Our target is a phosphotyrosine protein phosphatase I domain-containing protein from Alphaproteobacteria. The site is a mostly helical surface, with hydrophobic side chains set among polar and charged ones.

Here is the target: MKPIRALMLCTGNSARSIMAEAIGNNYLFDYIQFKSAGSNPIGEINPYCLLTLEKMSVSTNGLESKSWNKFSETNSWKPEIIVTLCSNAGSEPCPIWLEDIPKIKWDLEDPSIHKDSHSLSMKGFSDLFVILSLRFNYIKDYLKSAEFEAFKIKNSQLEKFKKRENRIDLISNLFLEAVNNNE

And here is our starting design, a 70-residue minibinder: MSQRERFLIKQRLLRAAYRAAKNGRSAEEFEEEMERNGEDIDEILKVFKSPDDLQFFLFFARRLFEIVRQ

Backbone model:
Amino acid sequence: MKPIRALMLCTGNSARSIMAEAIGNNYLFDYIQFKSAGSNPIGEINPYCLLTLEKMSVSTNGLESKSWNKFSETNSWKPEIIVTLCSNAGSEPCPIWLEDIPKIKWDLEDPSIHKDSHSLSMKGFSDLFVILSLRFNYIKDYLKSAEFEAFKIKNSQLEKFKKRENRIDLISNLFLEAVNNNE
Amino acid sequence: MSQRERFLIKQRLLRAAYRAAKNGRSAEEFEEEMERNGEDIDEILKVFKSPDDLQFFLFFARRLFEIVRQ
Repeated sequence: MKPIRALMLCTGNSARSIMAEAIGNNYLFDYIQFKSAGSNPIGEINPYCLLTLEKMSVSTNGLESKSWNKFSETNSWKPEIIVTLCSNAGSEPCPIWLEDIPKIKWDLEDPSIHKDSHSLSMKGFSDLFVILSLRFNYIKDYLKSAEFEAFKIKNSQLEKFKKRENRIDLISNLFLEAVNNNE
Repeated sequence: MSQRERFLIKQRLLRAAYRAAKNGRSAEEFEEEMERNGEDIDEILKVFKSPDDLQFFLFFARRLFEIVRQ
């Protein structure tokens, strides 16, 4: 079964969306392929993001800060679900993906705002890692459950397009539910 | 031990910390139990390449307890 394509989207693509891509691919690759992008990319990854991933044994290979425009080009990798990581508390304008595909908002503080403090950066990036781990763990538990097996059986007689559409809807709902079940 | 195997073990330990936090246990109780019950000493040494590496993980576990406490 081909993984569903999820784009983790934030403004800078240097912290939140990078970490989500890395953890997601290391934990859920059999079900979901993750990529990340920024609406206004910084062009490099925050050193605390890389430090946190490395200390928690998450591969950082292939991670880069890049524009969401890369995924609008002809014949590019096309997302099927958008997860936007932006903060209500920071008054941050959330990037808006224009194609009509499922969009989920994960209200997460940008830990990069603490760049002048080692202790606040360590706290912020560790909190981000833990929250993302709990959310992806919720999603993985469902995708390994008897409920998901039953879902696959229930959909087994549908056309390929409809089976994939139903799986996109299921997974997008898991992203939404992961917020409520791990905070 | 591969990087991915270390990742999965560290995630399993975070899940154990999450369950402890949800059951009302303190971070200190979890850390003492982890040390006393010995996740096998050899396995801990394989996962955590140094005492500093272990201290970073315990820092993450403490952050988890703070988040769940909210």

The binder's first helix runs past the target's Tyr27, Met56 and Asn137, while its fourth covers the stretch from Met122 to Ile131. Every structure and every change in binding you will meet is computed, not measured. In each round, a script makes swaps in the best binder so far, which I call the reference.

We begin with p.Phe7Leu/p.Phe59Leu, and predicted affinity is much lower. Leucine at binder position 7 no longer reaches the target's Tyr27 or Val58, and at 59 it gives up Met122 and Lys123. Both sites stay hydrophobic, so size or shape probably matters, though we cannot divide the blame.

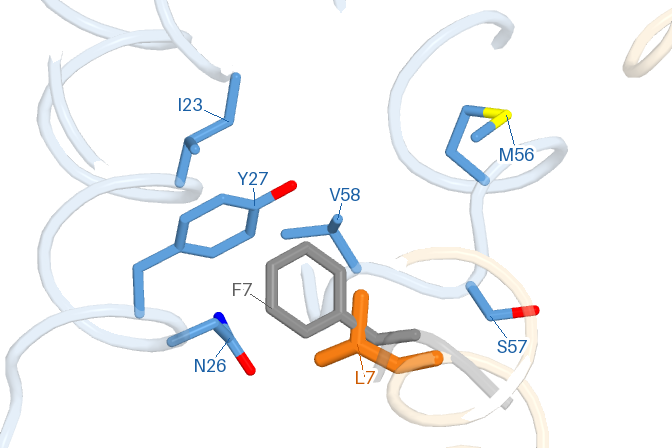
Here is p.Phe7Leu near the target's Tyr27 and Val58, with the old side chain gray, the new one orange and target residues blue. In every panel, a dashed line is a polar contact in that particular model; the text follows the consensus of the predictions, so the two can differ.

Round two, p.Gln3Asn/p.Lys10Glu/p.Arg15Pro/p.Tyr18Arg, comes out far behind in the prediction, with no reliable placement on the target. In the reference, the binder's Lys10 hydrogen-bonds to the target's Lys55 backbone, and Arg15 pairs with Asp141. Reversing one charge and putting proline in mid-helix are both plausible causes.

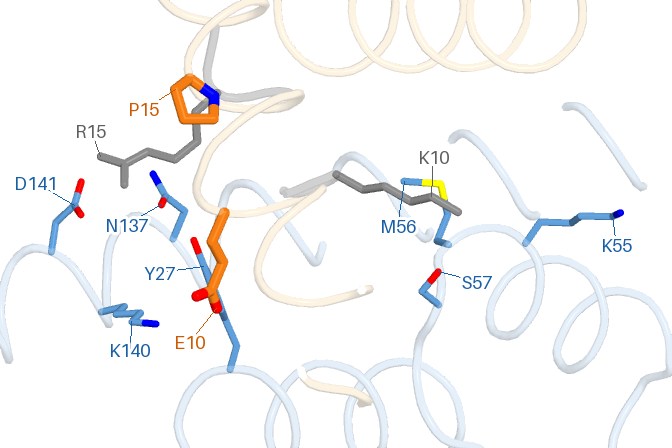
Laid onto the reference pose, p.Lys10Glu/p.Arg15Pro appears beside the target's Lys55 and Asp141.

Next, p.Arg6Tyr/p.Leu14Ile/p.Phe59Ala/p.Ile67Val is predicted to bind much worse. Again the pose is uncertain, so we can only note that alanine strips away the ring that covered the target's Met122, and valine shortens a side chain that rested on Val130.

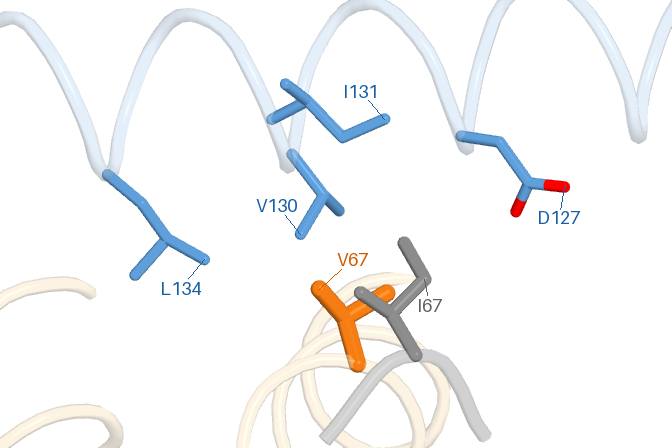
We see p.Ile67Val by the target's Asp127, Val130 and Ile131.

With p.Asn37Arg/p.Phe59Glu, predicted affinity is far lower. Binder position 37 lies in a loop and makes no lasting target contact either way, whereas Glu59 loses the ring's hold on the target's Met122, Lys123 and Ser126. I suspect the glutamate, though it is not tested alone.

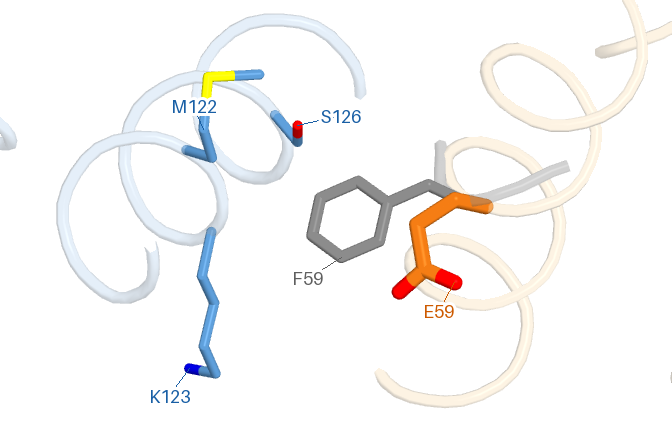
This is p.Phe59Glu opposite the target's Met122, Lys123 and Ser126.

Round five, p.Gln11Met/p.Leu64Val, comes out ahead in the prediction. The binder's Met11 trades a hydrogen bond to the target's Ser133 for nonpolar contact, keeps Tyr27 and reaches Phe129, which the binder's Leu14 now touches too. Val64 meets the target's Val130 as leucine did. A flexible, greasy side chain seems to suit those aromatic neighbors, and both swaps enter the reference.

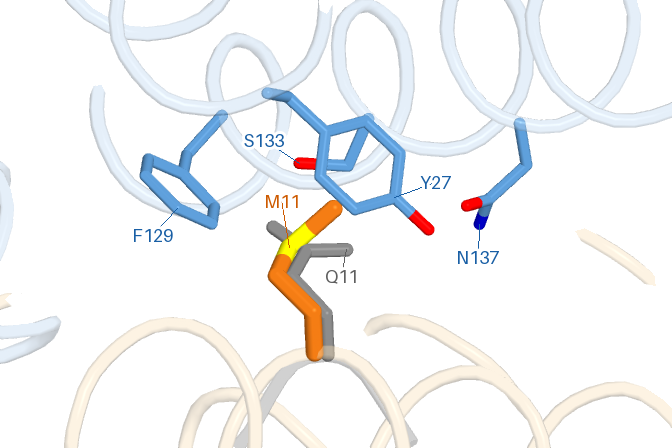
Here p.Gln11Met sits among the target's Tyr27, Phe129 and Ser133.

Now take p.Phe7Asn/p.Met11Ser/p.Phe60His/p.Ile67Tyr, which is predicted to bind far worse. No trustworthy pose emerges. Side chains that lay against the target's Tyr27, Met56 and Phe129 become smaller and more polar, so lost hydrophobic burial is a reasonable guess.

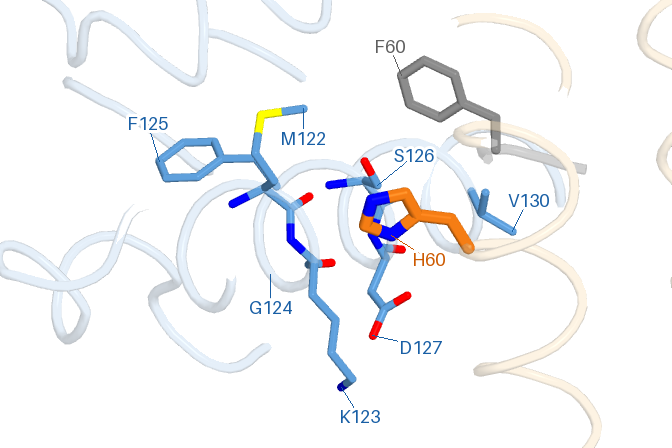
Laid onto the reference pose, p.Phe60His appears near the target's Ser126 and Val130.

For p.Arg4Lys/p.Phe7Leu/p.Lys22Arg/p.Phe57Tyr, predicted affinity is much lower. These look conservative, yet the binder's Lys4 loses arginine's hydrogen bond to the target's Asn26 backbone, and Tyr57 lets go of Met56. Leu7 again misses Tyr27 and Val58, echoing round one.

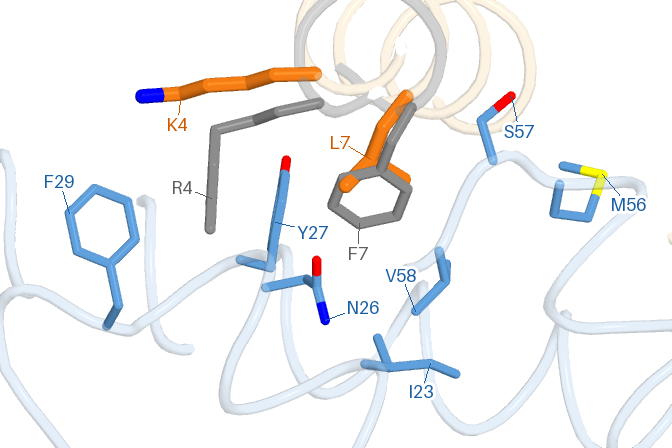
This view shows p.Arg4Lys/p.Phe7Leu by the target's Asn26, Tyr27 and Phe29.

Round eight, p.Leu14Phe/p.Phe56Tyr, comes out about level in the prediction, so the reference stays. The binder's Phe14 gains the target's Val130 and Ser133 but leaves Met56, and Met11 loses Phe129, so the changes may cancel. Tyr56 keeps the old ring's partners, Lys55 and Met122.

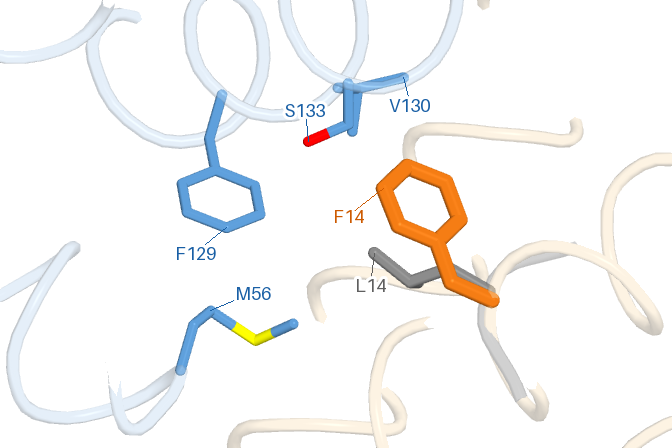
We see p.Leu14Phe among the target's Met56, Phe129, Val130 and Ser133.

Then comes p.Lys10Glu/p.Arg15Tyr, predicted to bind worse. The binder's Glu10 still hydrogen-bonds to the target's Ser57 but loses the Lys55 backbone, as we might expect if it needs to donate to a carbonyl. Tyr15 keeps Asn137 but cannot form the salt bridge to Asp141.

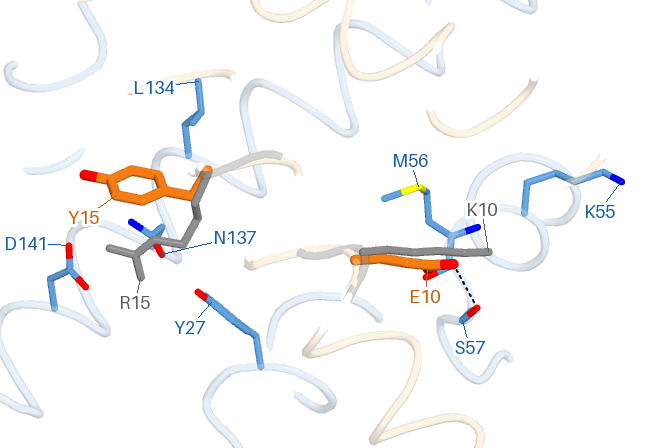
Here is p.Lys10Glu/p.Arg15Tyr with the target's Lys55, Ser57, Asn137 and Asp141.

The set p.Tyr18Leu/p.Phe59Gly/p.Val64Arg/p.Ile67Leu falls far behind in the prediction. The binder's Leu18 loses the target's Asn182, Gly59 makes no lasting contact, and Leu67 slips off Val130. Arg64 still meets Val130, but brings a charge to a nonpolar spot. Glycine may also weaken the helix.

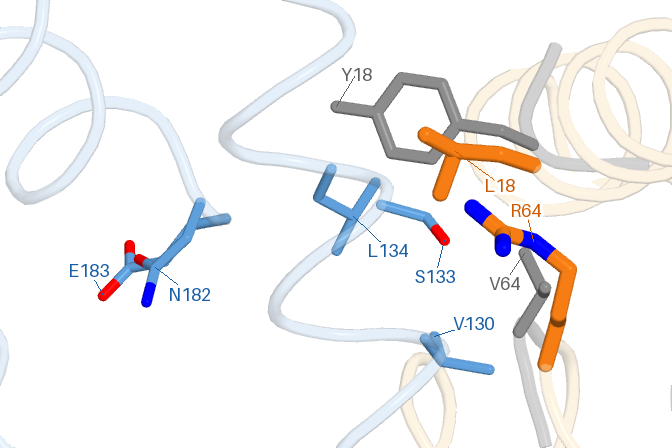
This is p.Tyr18Leu/p.Val64Arg near the target's Val130, Leu134 and Asn182.

In round eleven, p.Phe7Trp/p.Leu14Ile/p.Lys22Met/p.Arg63Lys gives much lower predicted affinity. The binder cannot be placed with confidence, so contacts offer no explanation. Ile14 also featured in round three, and its branching near the backbone may fit poorly where leucine met the target's Met56 and Phe129.

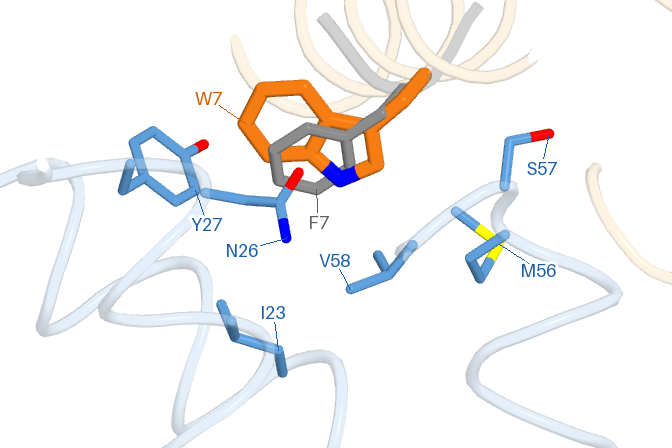
We see p.Phe7Trp beside the target's Asn26, Tyr27 and Val58.

What about p.Lys22Tyr/p.Arg63Ala? It is predicted to bind worse. Binder position 22 hardly engages the target, but Ala63 gives up the salt bridge to the target's Asp127, and the binder's Ile67 loses that residue too. The binder's Glu66 now pairs with the target's Lys123 while sitting close to the like-charged Asp127, apparently a poor substitute.

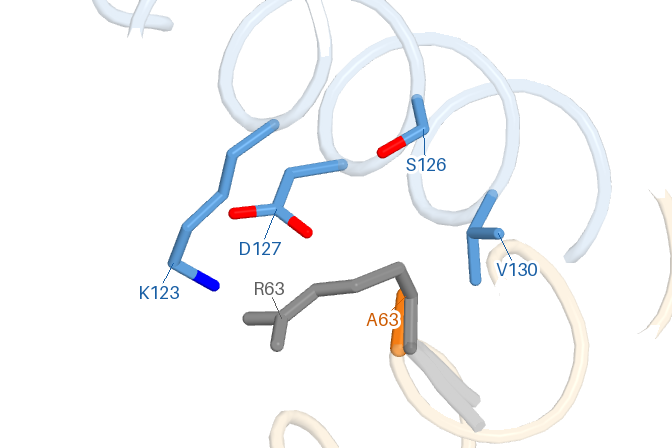
Here p.Arg63Ala faces the target's Lys123 and Asp127.

Next is p.Phe7Tyr/p.Ile67Val, which comes out behind in the prediction. The binder's Tyr7 keeps all of phenylalanine's partners, and Val67 exchanges the target's Asp127 for Ile131, while Met11 loses Phe129. These small shifts do not clearly explain the result, though burying a hydroxyl could carry a cost.

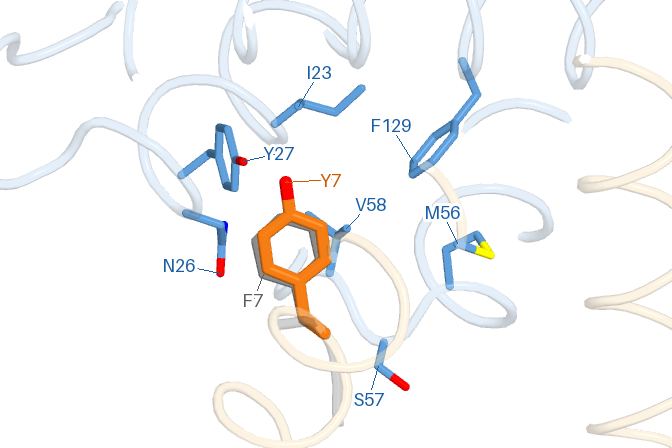
This is p.Phe7Tyr among the target's Asn26, Tyr27, Ser57 and Val58.

Predicted affinity is lower with p.Phe7Trp/p.Arg15Lys. The binder's Lys15 keeps the salt bridge to the target's Asp141 but loses Asn137. Trp7 misses Val58, and further along the helix Leu8, Met11 and Leu14 each lose a partner, suggesting that the larger ring disturbs the fit.

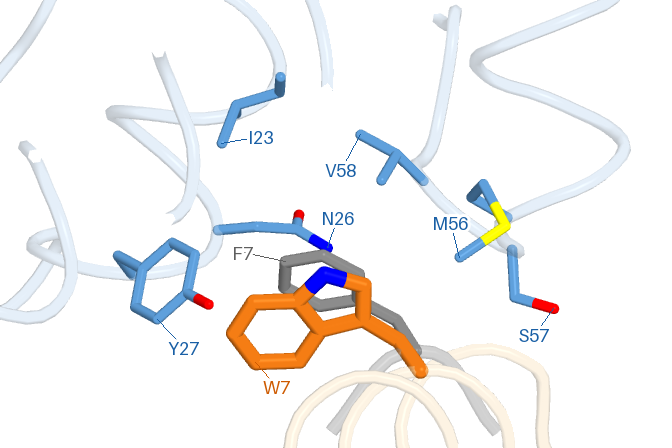
Here is p.Phe7Trp with the target's Tyr27, Ser57 and Val58.

Round fifteen, p.Leu8Val/p.Phe57Leu/p.Phe59Tyr/p.Phe60Val, is predicted to bind about as well, and is not kept. That is surprising, since the binder's Val8 leaves the target's Tyr27, Tyr59 retains only Ser126, and Val60 only Met56, which Leu57 also holds. New links may compensate, from the binder's Arg19 to Asp141 and from Met11 to Asn137.

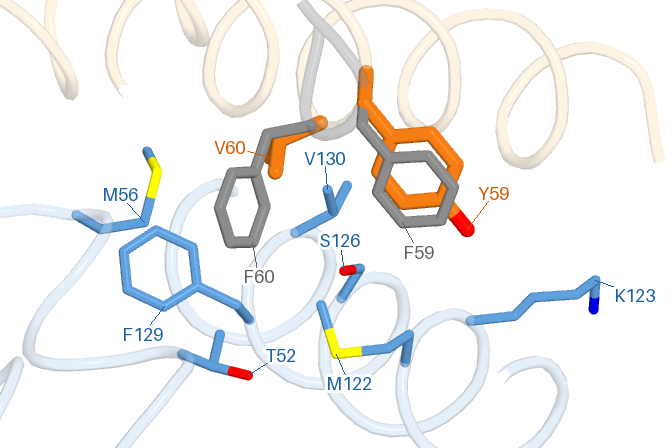
We see p.Phe59Tyr/p.Phe60Val near the target's Met56, Met122 and Ser126.

With p.Arg4Asn/p.Arg15Met/p.Tyr18His/p.Arg19Glu, predicted affinity is higher. The binder's Met15 gives up the salt bridge to the target's Asp141 but spreads across Ser133, Leu134 and Asn137, where tyrosine reached only Asn137. Asn4 and His18 lose hydrogen bonds, and Glu19 stays off the target. Methionine's broader contact may outweigh those losses, although no swap is isolated. All four enter the reference.

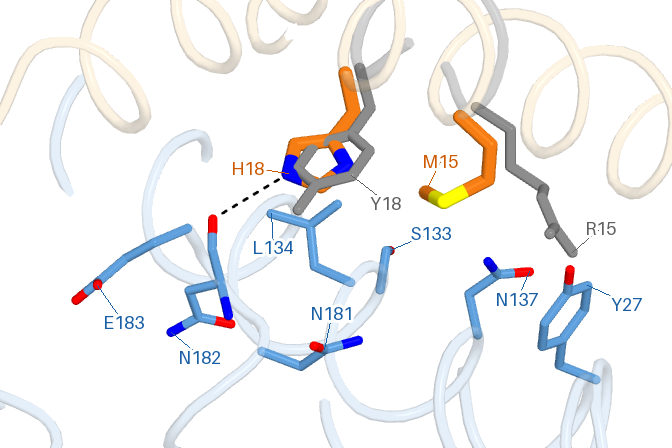
This is p.Arg15Met/p.Tyr18His by the target's Ser133, Leu134 and Asn137.

Now p.Leu14Asn/p.Phe56Ser/p.Phe59Tyr/p.Val64Phe comes out far behind in the prediction. The binder's Phe64 adds the target's Phe129, Ser133 and Leu134, and Ser56 hydrogen-bonds to Lys55. But Asn14 leaves Phe129, and both Ser56 and Tyr59 abandon Met122. Those hydrophobic losses plausibly dominate, or the new ring at 64 may crowd the interface.

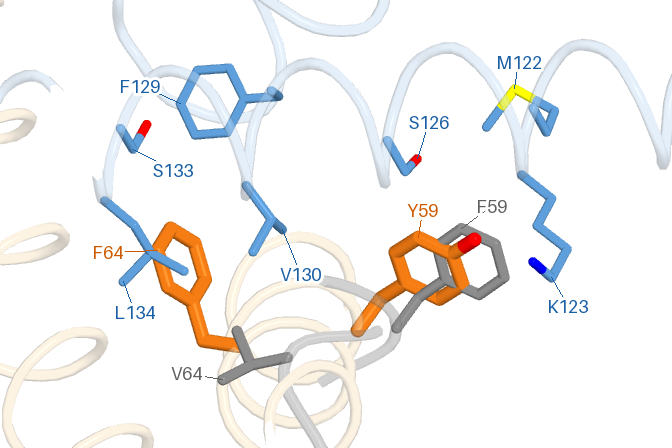
Here is p.Phe59Tyr/p.Val64Phe with the target's Met122, Ser126, Phe129 and Val130.

So the best design is that of round sixteen, carrying p.Arg4Asn/p.Gln11Met/p.Arg15Met/p.Tyr18His/p.Arg19Glu/p.Leu64Val. It is predicted to bind better than the start, with a confidently modelled interface.

Its sequence is: MSQNERFLIKMRLLMAAHEAAKNGRSAEEFEEEMERNGEDIDEILKVFKSPDDLQFFLFFARRVFEIVRQ

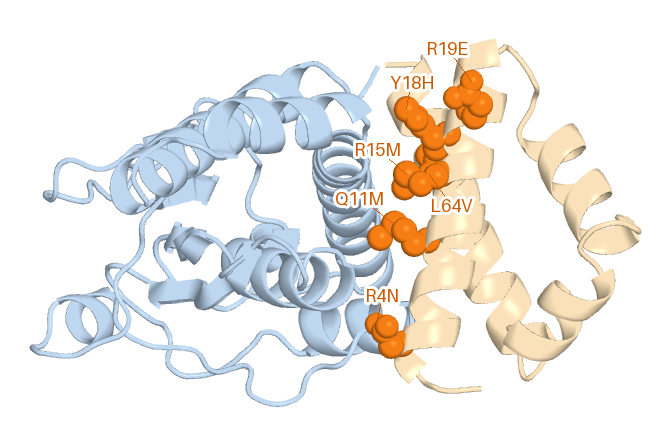
The whole final complex shows the target in pale blue and the binder in pale orange, with changed side chains as orange spheres.

What does this target want, bearing in mind that swaps always came in groups? On the binder's first helix, the predictions favor phenylalanine at 7, against the target's Tyr27 and Val58, since every variant replacing it fell behind. They favor lysine at 10 for the Lys55 backbone, leucine or phenylalanine at 14 by Phe129, and methionines at 11 and 15 along Tyr27, Ser133 and Leu134. The salt bridge to Asp141 appears dispensable.

On the fourth helix, they favor aromatic rings at binder positions 56 and 59, near the target's Met122, and hydrophobic side chains at 57 and 60, against Met56. Arginine at 63 pairs with Asp127, while valine at 64 and isoleucine at 67 cover Val130. The predictions argue against small or charged residues at 59, glutamate at 10, isoleucine or asparagine at 14, and proline or glycine within these helices.